# Tuning a nanobody against a Rad60/SUMO-like protein

The target is a Rad60/SUMO-like domain-containing protein from Aureobasidium pullulans.

Target sequence: MTSYATDPEMLEPTITVMLMVEKPISGYERLEIKMRRNSSFGKLASLLRTKFDYAAKHVLQTGDLDEWKIIFDTDTPASLKLEDRAQLRFVRSDIEPLDASKIL

Starting nanobody, numbered sequentially: QVQLQESGGGLVQPGGSLRLSCAASGSTGSIYEEGWYRQDPGKGRELVALIDNRGRTYYAGSVKGRFTISRDNAKNTVYLEMSSLKPEDTAVYYCNALVDLVEGIYQIFWGQGTQVTVSS

Here is the predicted structure of the unmutated complex.
């Protein structure tokens, strides 16, 4: 509840996410992204597909070494309860991220 | 892409002064905020000072009144003027830049760091 935790920007809370974008042959392009906790991952995914033309079929996932979960376009850092420096990857997948009904 | 290069670090006696520089190159027109952080071995990076694209500044309590962050837009360079330096200011100093990607989402770029050592 300190003013310093929210004060410099007078803005919505943010987190940093550690993003790996799978390259076409091997390896990852690594990005460090700061985003508001209420920003949709659909905006990020759309931007990444524009920035990396090979990534048209990539999907965002969050997780760690052993378990990765699909991030859908309507998800936000807040809705997923992500903590600062959460690990994300943007990798090729068969699952369509626009269809949030598949969560149910 | 933004590349950042720090300079100006070195060895200084307690009570001395240094000016660190962070020169930005590349697509600098989208920089939203720049800052200085410092790091002791084995620890995470600690925020020191920030300056945003409107010129607003923030300082960590431990450096307020002793350090000043400023920007020269013509040179795409951010400075950290450090005075009244103490041994506890010894660290590797890193600059960063937040580049506006889309509303509420920024990419973070870091420099390589410059060593500041305050020693009697």
């Amino acid at each position: 509840m300190t003013s310093y935790a929210t004060d410099p920007e007078m803005l919505e809370p943010t987190i940093t996410v550690m993003l790996m974008v799978e390259k076409p042959i091997s390896g990852y392009e690594r990005l460090e992204i700061k985003m508001r906790r209420n920003s949709s991952f659909g905006k990020l995914a759309s931007l990444l597909r524009t920035k990396f033309d090979y990534a048209a079929k990539h999907v965002l996932q969050t997780g760690d070494l052993d378990e990765w979960k699909i991030i859908f376009d309507t998800d936000t850092p807040a809705s997923l309860k992500l903590e600062d420096r959460a690990q994300l990857r943007f990798v090729r997948s068969d699952i369509e991220p626009l269809d949030a009904s598949k969560i149910l | 892409q933004v590349q950042l290069q720090e300079s100006g670090g070195g060895l200084v006696q307690p009570g001395g002064s240094l000016r660190l520089s962070c020169a930005a190159s590349g697509s600098t027109g989208s920089i939203y905020e720049e800052g200085w952080y410092r790091q002791d071995p084995g620890k995470g990076r600690e925020l020191v000072a920030l300056i945003d694209n409107r010129g607003r500044t923030y300082y960590a309590g431990s450096v307020k009144g002793r350090f000043t962050i400023s920007r020269d837009n013509a040179k795409n360079t951010v400075y950290l003027e450090m005075s009244s330096l103490k041994p506890e200011d010894t660290a590797v100093y890193y600059c960063n830049a937040l580049v506006d990607l889309v509303e509420g989402i920024y990419q973070i770029f870091w420099g390589q760091g410059t060593q500041v050592t305050v020693s009697s």

However plausible they look, all structures and binding effects here are computed, not measured.

## Y32F

The binder's Tyr32, in CDR1, hydrogen-bonds to the target's Glu9. There is reason to expect that Y32F leaves binding about the same. Phenylalanine lacks the hydroxyl and only grazes target Asp7, so that bond seems dispensable.

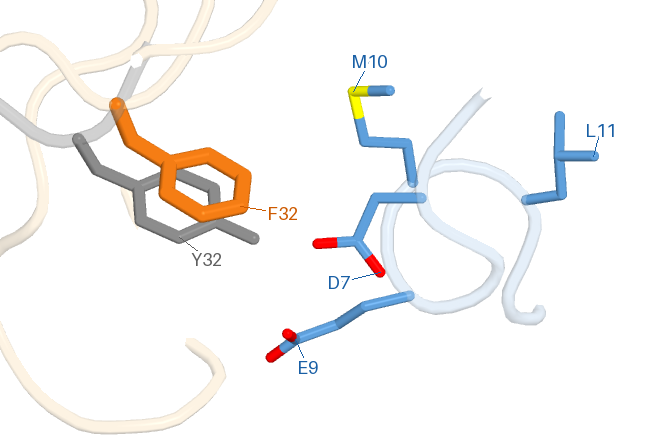
Y32F near target Asp7 and Glu9, with the old side chain gray, the new one orange and target residues blue. Only one of the repeated predictions is pictured each time, with dashes for its possible hydrogen bonds; the text follows the consensus of the predictions, so the two can differ.

## G104H/Y106I

In CDR3, Gly104 and Tyr106 form backbone hydrogen bonds with target Arg36 and Lys34, respectively, and Tyr106 also rests against Lys34. Judged against the best design so far, G104H/Y106I confers much weaker predicted binding. No reliable binding mode emerges. Histidine may crowd the backbone pairing, or isoleucine may replace the ring poorly; this candidate cannot separate the two.

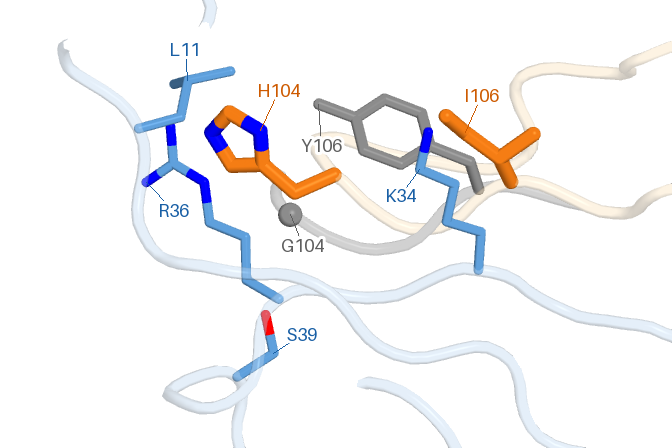
G104H/Y106I near target Lys34, Arg36 and Ser39.

## Y32W

This mutation again replaces Tyr32, the hydrogen-bond partner of target Glu9. With Y32W, predicted affinity is retained. Tryptophan leans on Glu9 instead, suggesting that any of these aromatic rings will serve.

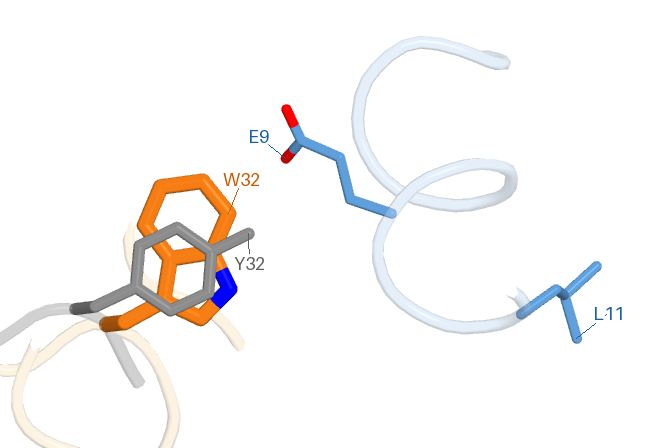
Y32W near target Glu9 and Leu11.

## L101W

Leu101 in CDR3 contacts Leu47 on a target helix. In the L101W variant, the modelled association is about as strong as in the best design so far. Tryptophan reaches target Leu31, Ile33, Leu47, Leu48 and Lys51, but the binder shifts and its Ile105 loses target Met35 and Ser39. Gains and losses may cancel.

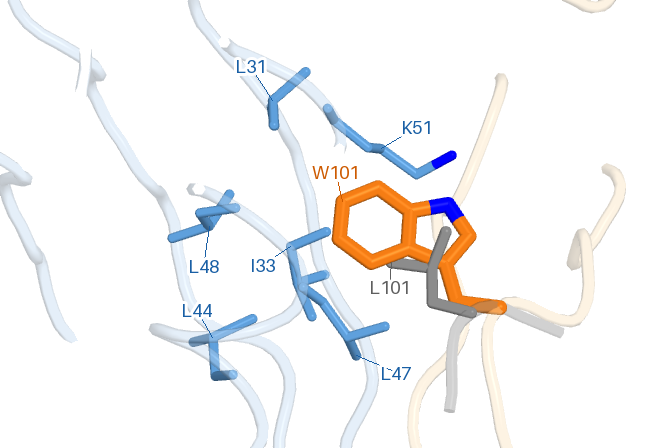
L101W among target Leu31, Ile33, Leu47, Leu48 and Lys51.

## Y106W

Tyr106 meets target Lys34 through both backbone and side chain. After Y106W, the binder is predicted to hold the target more tightly, and the mutation is carried forward. Tryptophan keeps both interactions and extends to target Arg36. Its broader ring probably suits these long, positively charged side chains, outweighing a lost contact between binder Ile105 and target Lys43.

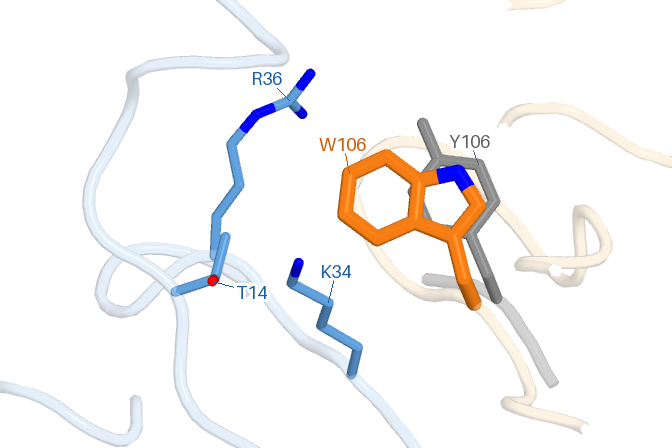
Y106W beside target Lys34 and Arg36.

## I108F

Ile108 in CDR3 pairs its backbone with target Glu32 and lies against Glu32 and Lys34. Predicted affinity for I108F shows no real departure from the best design so far. Phenylalanine preserves these contacts and adds target Thr16, while the binder shifts and its Glu103 forms a salt bridge with target Arg36. Extra bulk seems tolerated but unrewarded.

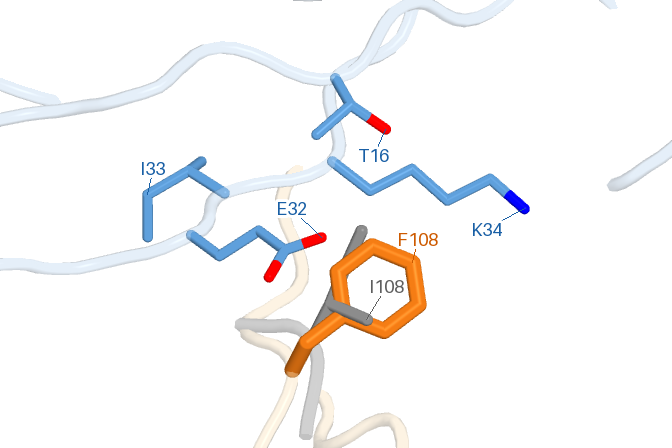
I108F beside target Thr16, Glu32 and Lys34.

## I105N

Ile105 in CDR3 nestles against target Met35, Ser39 and Leu44. There is reason to expect that I105N makes binding far weaker. The candidate finds no convincing placement, probably because a polar amide is costly to bury in this largely hydrophobic site.

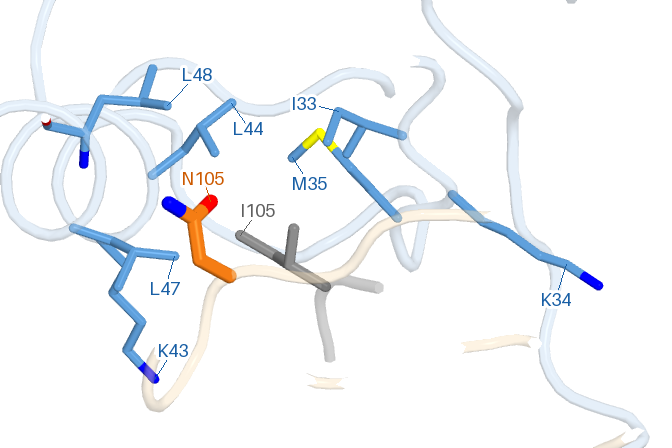
I105N, laid onto the earlier design's pose, near target Met35 and Leu44.

## G104L

The backbone of Gly104 now hydrogen-bonds to target Arg36 and Ser39. Against the best design so far, G104L confers greatly diminished predicted binding. Leucine touches Arg36, but both bonds vanish, the binder shifts, and its Trp106 loses Arg36. As the histidine-bearing candidate also suggested, this close approach may leave no room for a bulky side chain.

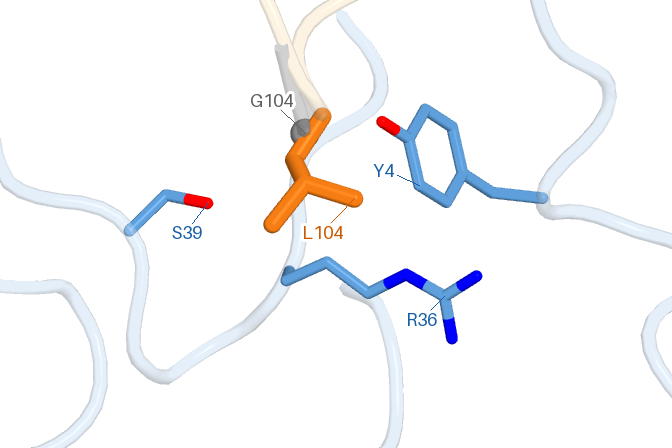
G104L beside target Arg36 and Ser39.

## I108N

Ile108 bonds to the backbone of target Glu32 and covers parts of Glu32 and Lys34. With I108N, computed affinity is diminished. Asparagine keeps the backbone bond and adds another hydrogen bond to Glu32, but gives up Lys34. Nonpolar contact along the lysine's carbon chain appears to be worth more.

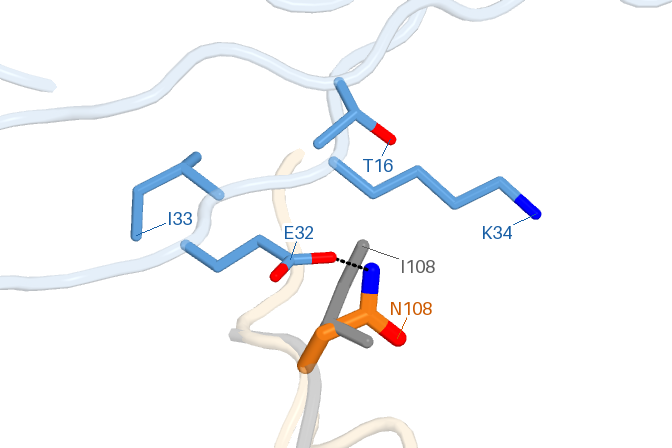
I108N beside target Glu32 and Lys34.

## L101Y/V102K

In CDR3, Leu101 touches target Leu47 and Val102 touches target Lys43. In the L101Y/V102K variant, the predicted association is far weaker than in the best design so far. No dependable complex forms. Since position 101 accepted tryptophan, repulsion between the new lysine and Lys43 is a plausible cause, though neither mutation is tested alone.

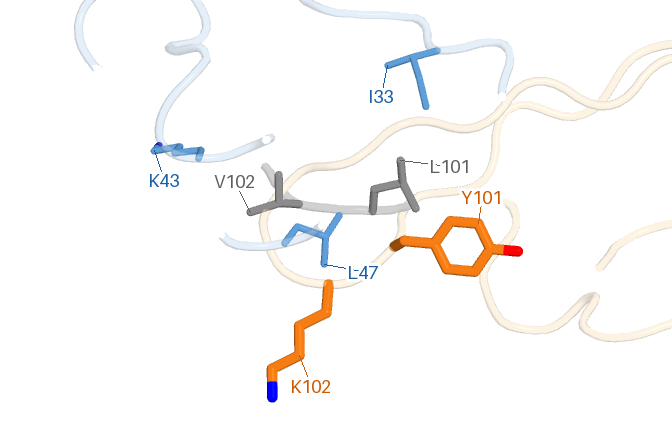
L101Y/V102K, laid onto the earlier design's pose, near target Lys43 and Leu47.

## Y58G

Tyr58 in CDR2 rests on target Tyr4. After Y58G, the binder is expected to grip more tightly, and this mutation joins Y106W. Glycine scarcely reaches Tyr4, so the contacts do not explain the gain. Removing the ring may make room for the target's N-terminal segment.

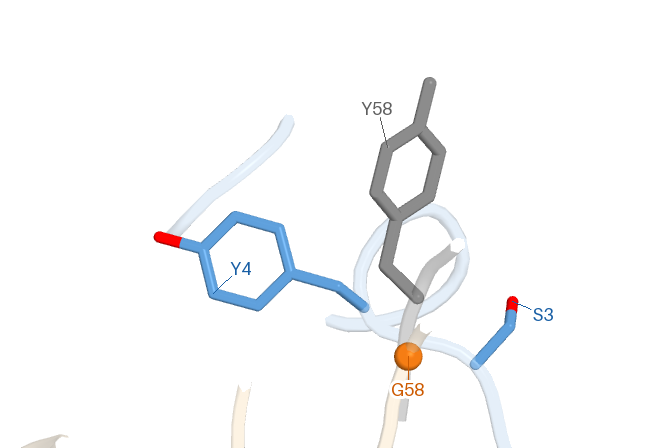
Y58G near target Ser3 and Tyr4.

## Y59G/I108V

Tyr59 in CDR2 has no lasting target contact, while Ile108 engages target Glu32 and Lys34. Predicted affinity for Y59G/I108V improves on the best design so far, and both mutations are kept.

Val108 preserves the isoleucine's contacts. Binder Gly59 and Thr57 gain backbone hydrogen bonds with target Tyr4 and Thr6, respectively, as paired strands would. Binder Leu50 moves from target Tyr4 to Met10, and binder Asp52 no longer sits near the like-charged target Asp7. This CDR2 rearrangement could explain the gain, but neither mutation is isolated.

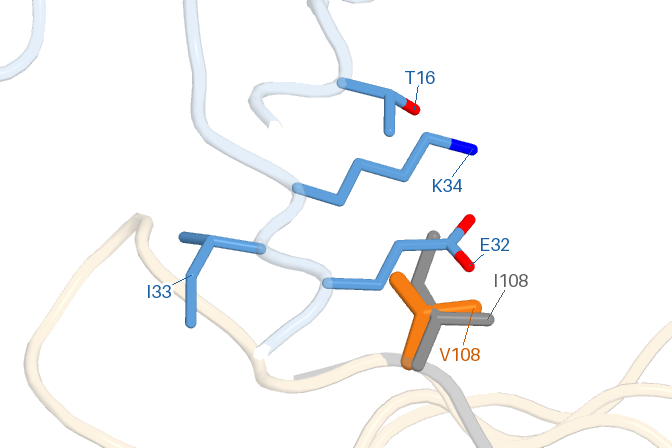
I108V, one of the two mutations, beside target Glu32 and Lys34.

## L98P

Leu98 in CDR3 lies against target Lys34. There is reason to expect that L98P weakens binding severely. Proline still touches Lys34, and binder Glu33 even gains a salt bridge to it, so the contacts do not account for the decline. Proline's rigid ring and missing backbone NH may disturb the base of the loop.

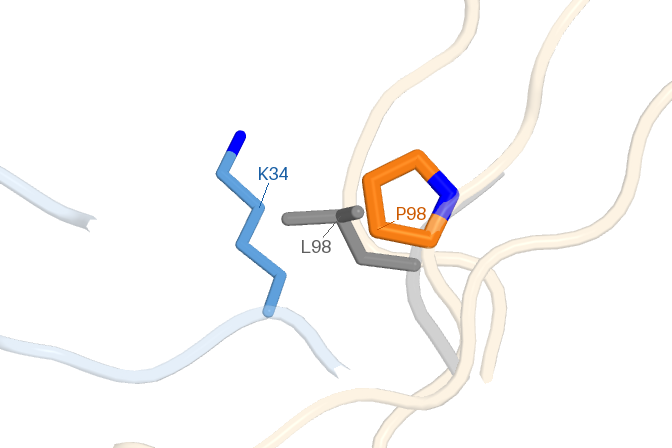
L98P beside target Lys34.

## D52V

Asp52 in CDR2 only brushes target Met10. Judged against the best design so far, D52V confers weaker predicted binding. Valine makes no persistent contact, and backbone bonds from binder Thr57 to target Thr6 and binder Gly61 to target Thr2 disappear. Aspartate may help hold CDR2 in shape.

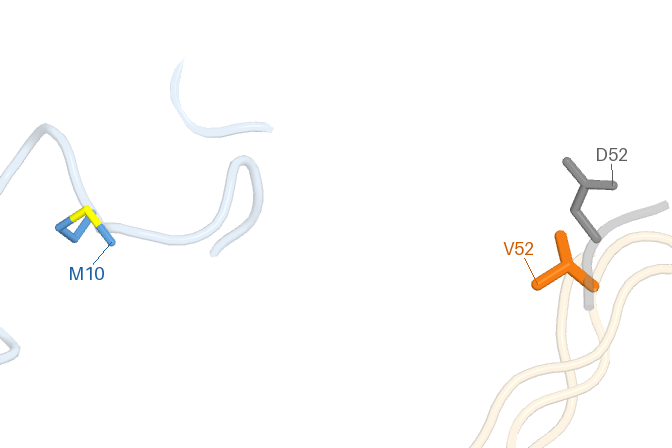
D52V near target Met10.

## G59I/V108Y

Gly59 pairs with the backbone of target Tyr4, and Val108 engages target Glu32 and Lys34. With G59I/V108Y, predicted affinity falls sharply. Tyr108 keeps the valine's contacts and adds target Thr16, but Ile59 loses Tyr4. The binder shifts, and its Leu50, Arg56 and Thr57 also lose contacts. Because position 108 earlier accepted phenylalanine, G59I is the likelier, though unproven, cause.

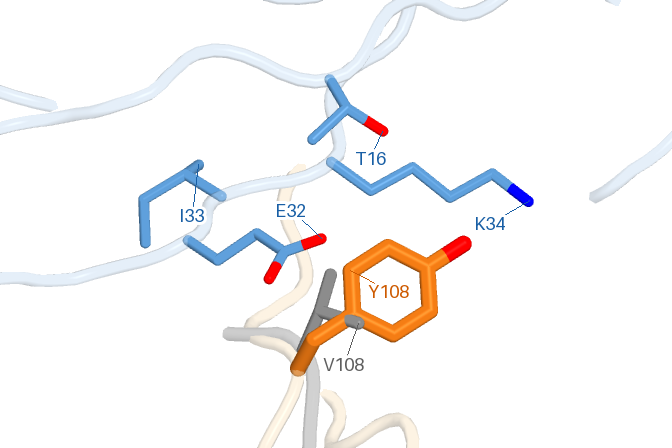
V108Y, one of the two mutations, beside target Thr16, Glu32 and Lys34.

## G58V

Gly58 makes only glancing contact with target Tyr4, Ala5 and Met10. In the G58V variant, the computed association is about as strong as in the best design so far. Valine settles against target Ala5, Met10 and Leu11, while binder Asp52 takes over from Leu50 in touching Met10. A compact side chain apparently fits without adding much.

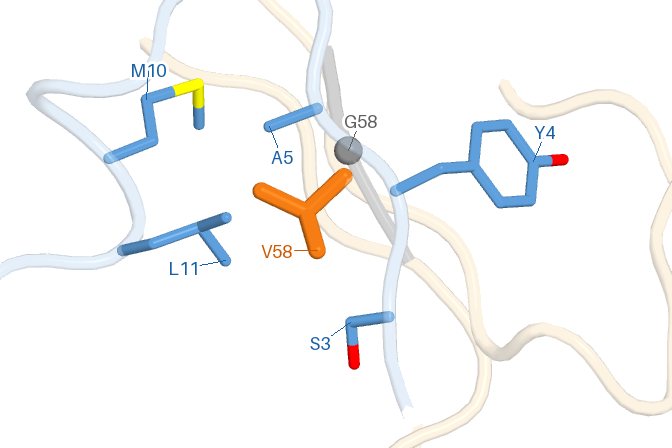
G58V among target Ala5, Met10 and Leu11.

## T57S

Thr57 in CDR2 hydrogen-bonds to target Thr6 through backbone atoms. After T57S, the binder is predicted to hold on about as tightly as before. Serine keeps the same bonds, so threonine's methyl group seems unnecessary.

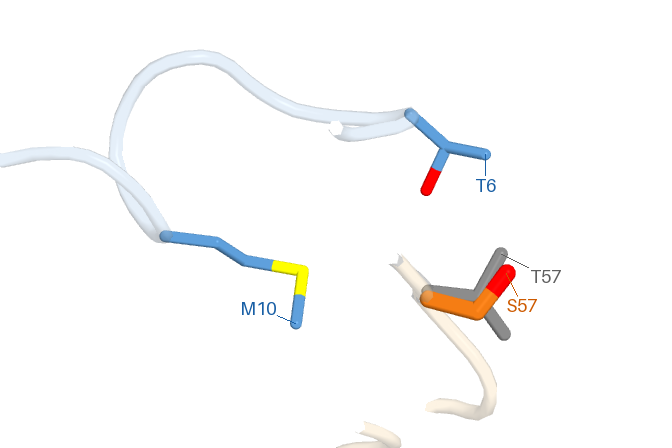
T57S near target Thr6 and Met10.

## What this target wants from a binder

The best design overall carries Y58G/Y59G/Y106W/I108V. It is predicted to bind far better than the starting nanobody, with a confidently modelled interface.

Its sequence: QVQLQESGGGLVQPGGSLRLSCAASGSTGSIYEEGWYRQDPGKGRELVALIDNRGRTGGAGSVKGRFTISRDNAKNTVYLEMSSLKPEDTAVYYCNALVDLVEGIWQVFWGQGTQVTVSS

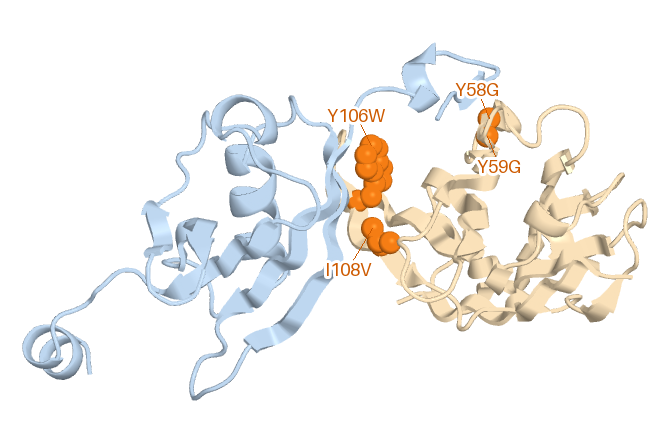
The whole final complex, with the target pale blue, the binder pale orange and side chains that differ from the start as orange spheres.

The predictions favor backbone pairing along two stretches of the target. In the first, binder positions 104, 106 and 108 pair with target Arg36, Lys34 and Glu32. This stretch fares best with glycine at 104, hydrophobic isoleucine at 105 against target Met35 and Leu44, and tryptophan at 106 across Lys34 and Arg36. Position 108 prefers a nonpolar side chain, and valine suffices. Nearby, the binder's Leu101 and Val102 cover the target helix around Lys43 and Leu47.

In the second, binder positions 57, 59 and 61 pair with target Thr6, Tyr4 and Thr2, while binder Arg56 forms salt bridges with target Asp7 and Glu9. Here the predictions favor glycine or valine at 58, threonine or serine at 57, aspartate at 52 and probably glycine at 59.

They disfavor bulk at 104, asparagine at 105 or 108, proline at 98 and valine at 52. Lysine at 102 and isoleucine at 59 are suspect, though each appears only alongside another mutation. Larger rings at 32, 101 or 108 bring no predicted gain, so added contacts alone are a poor guide.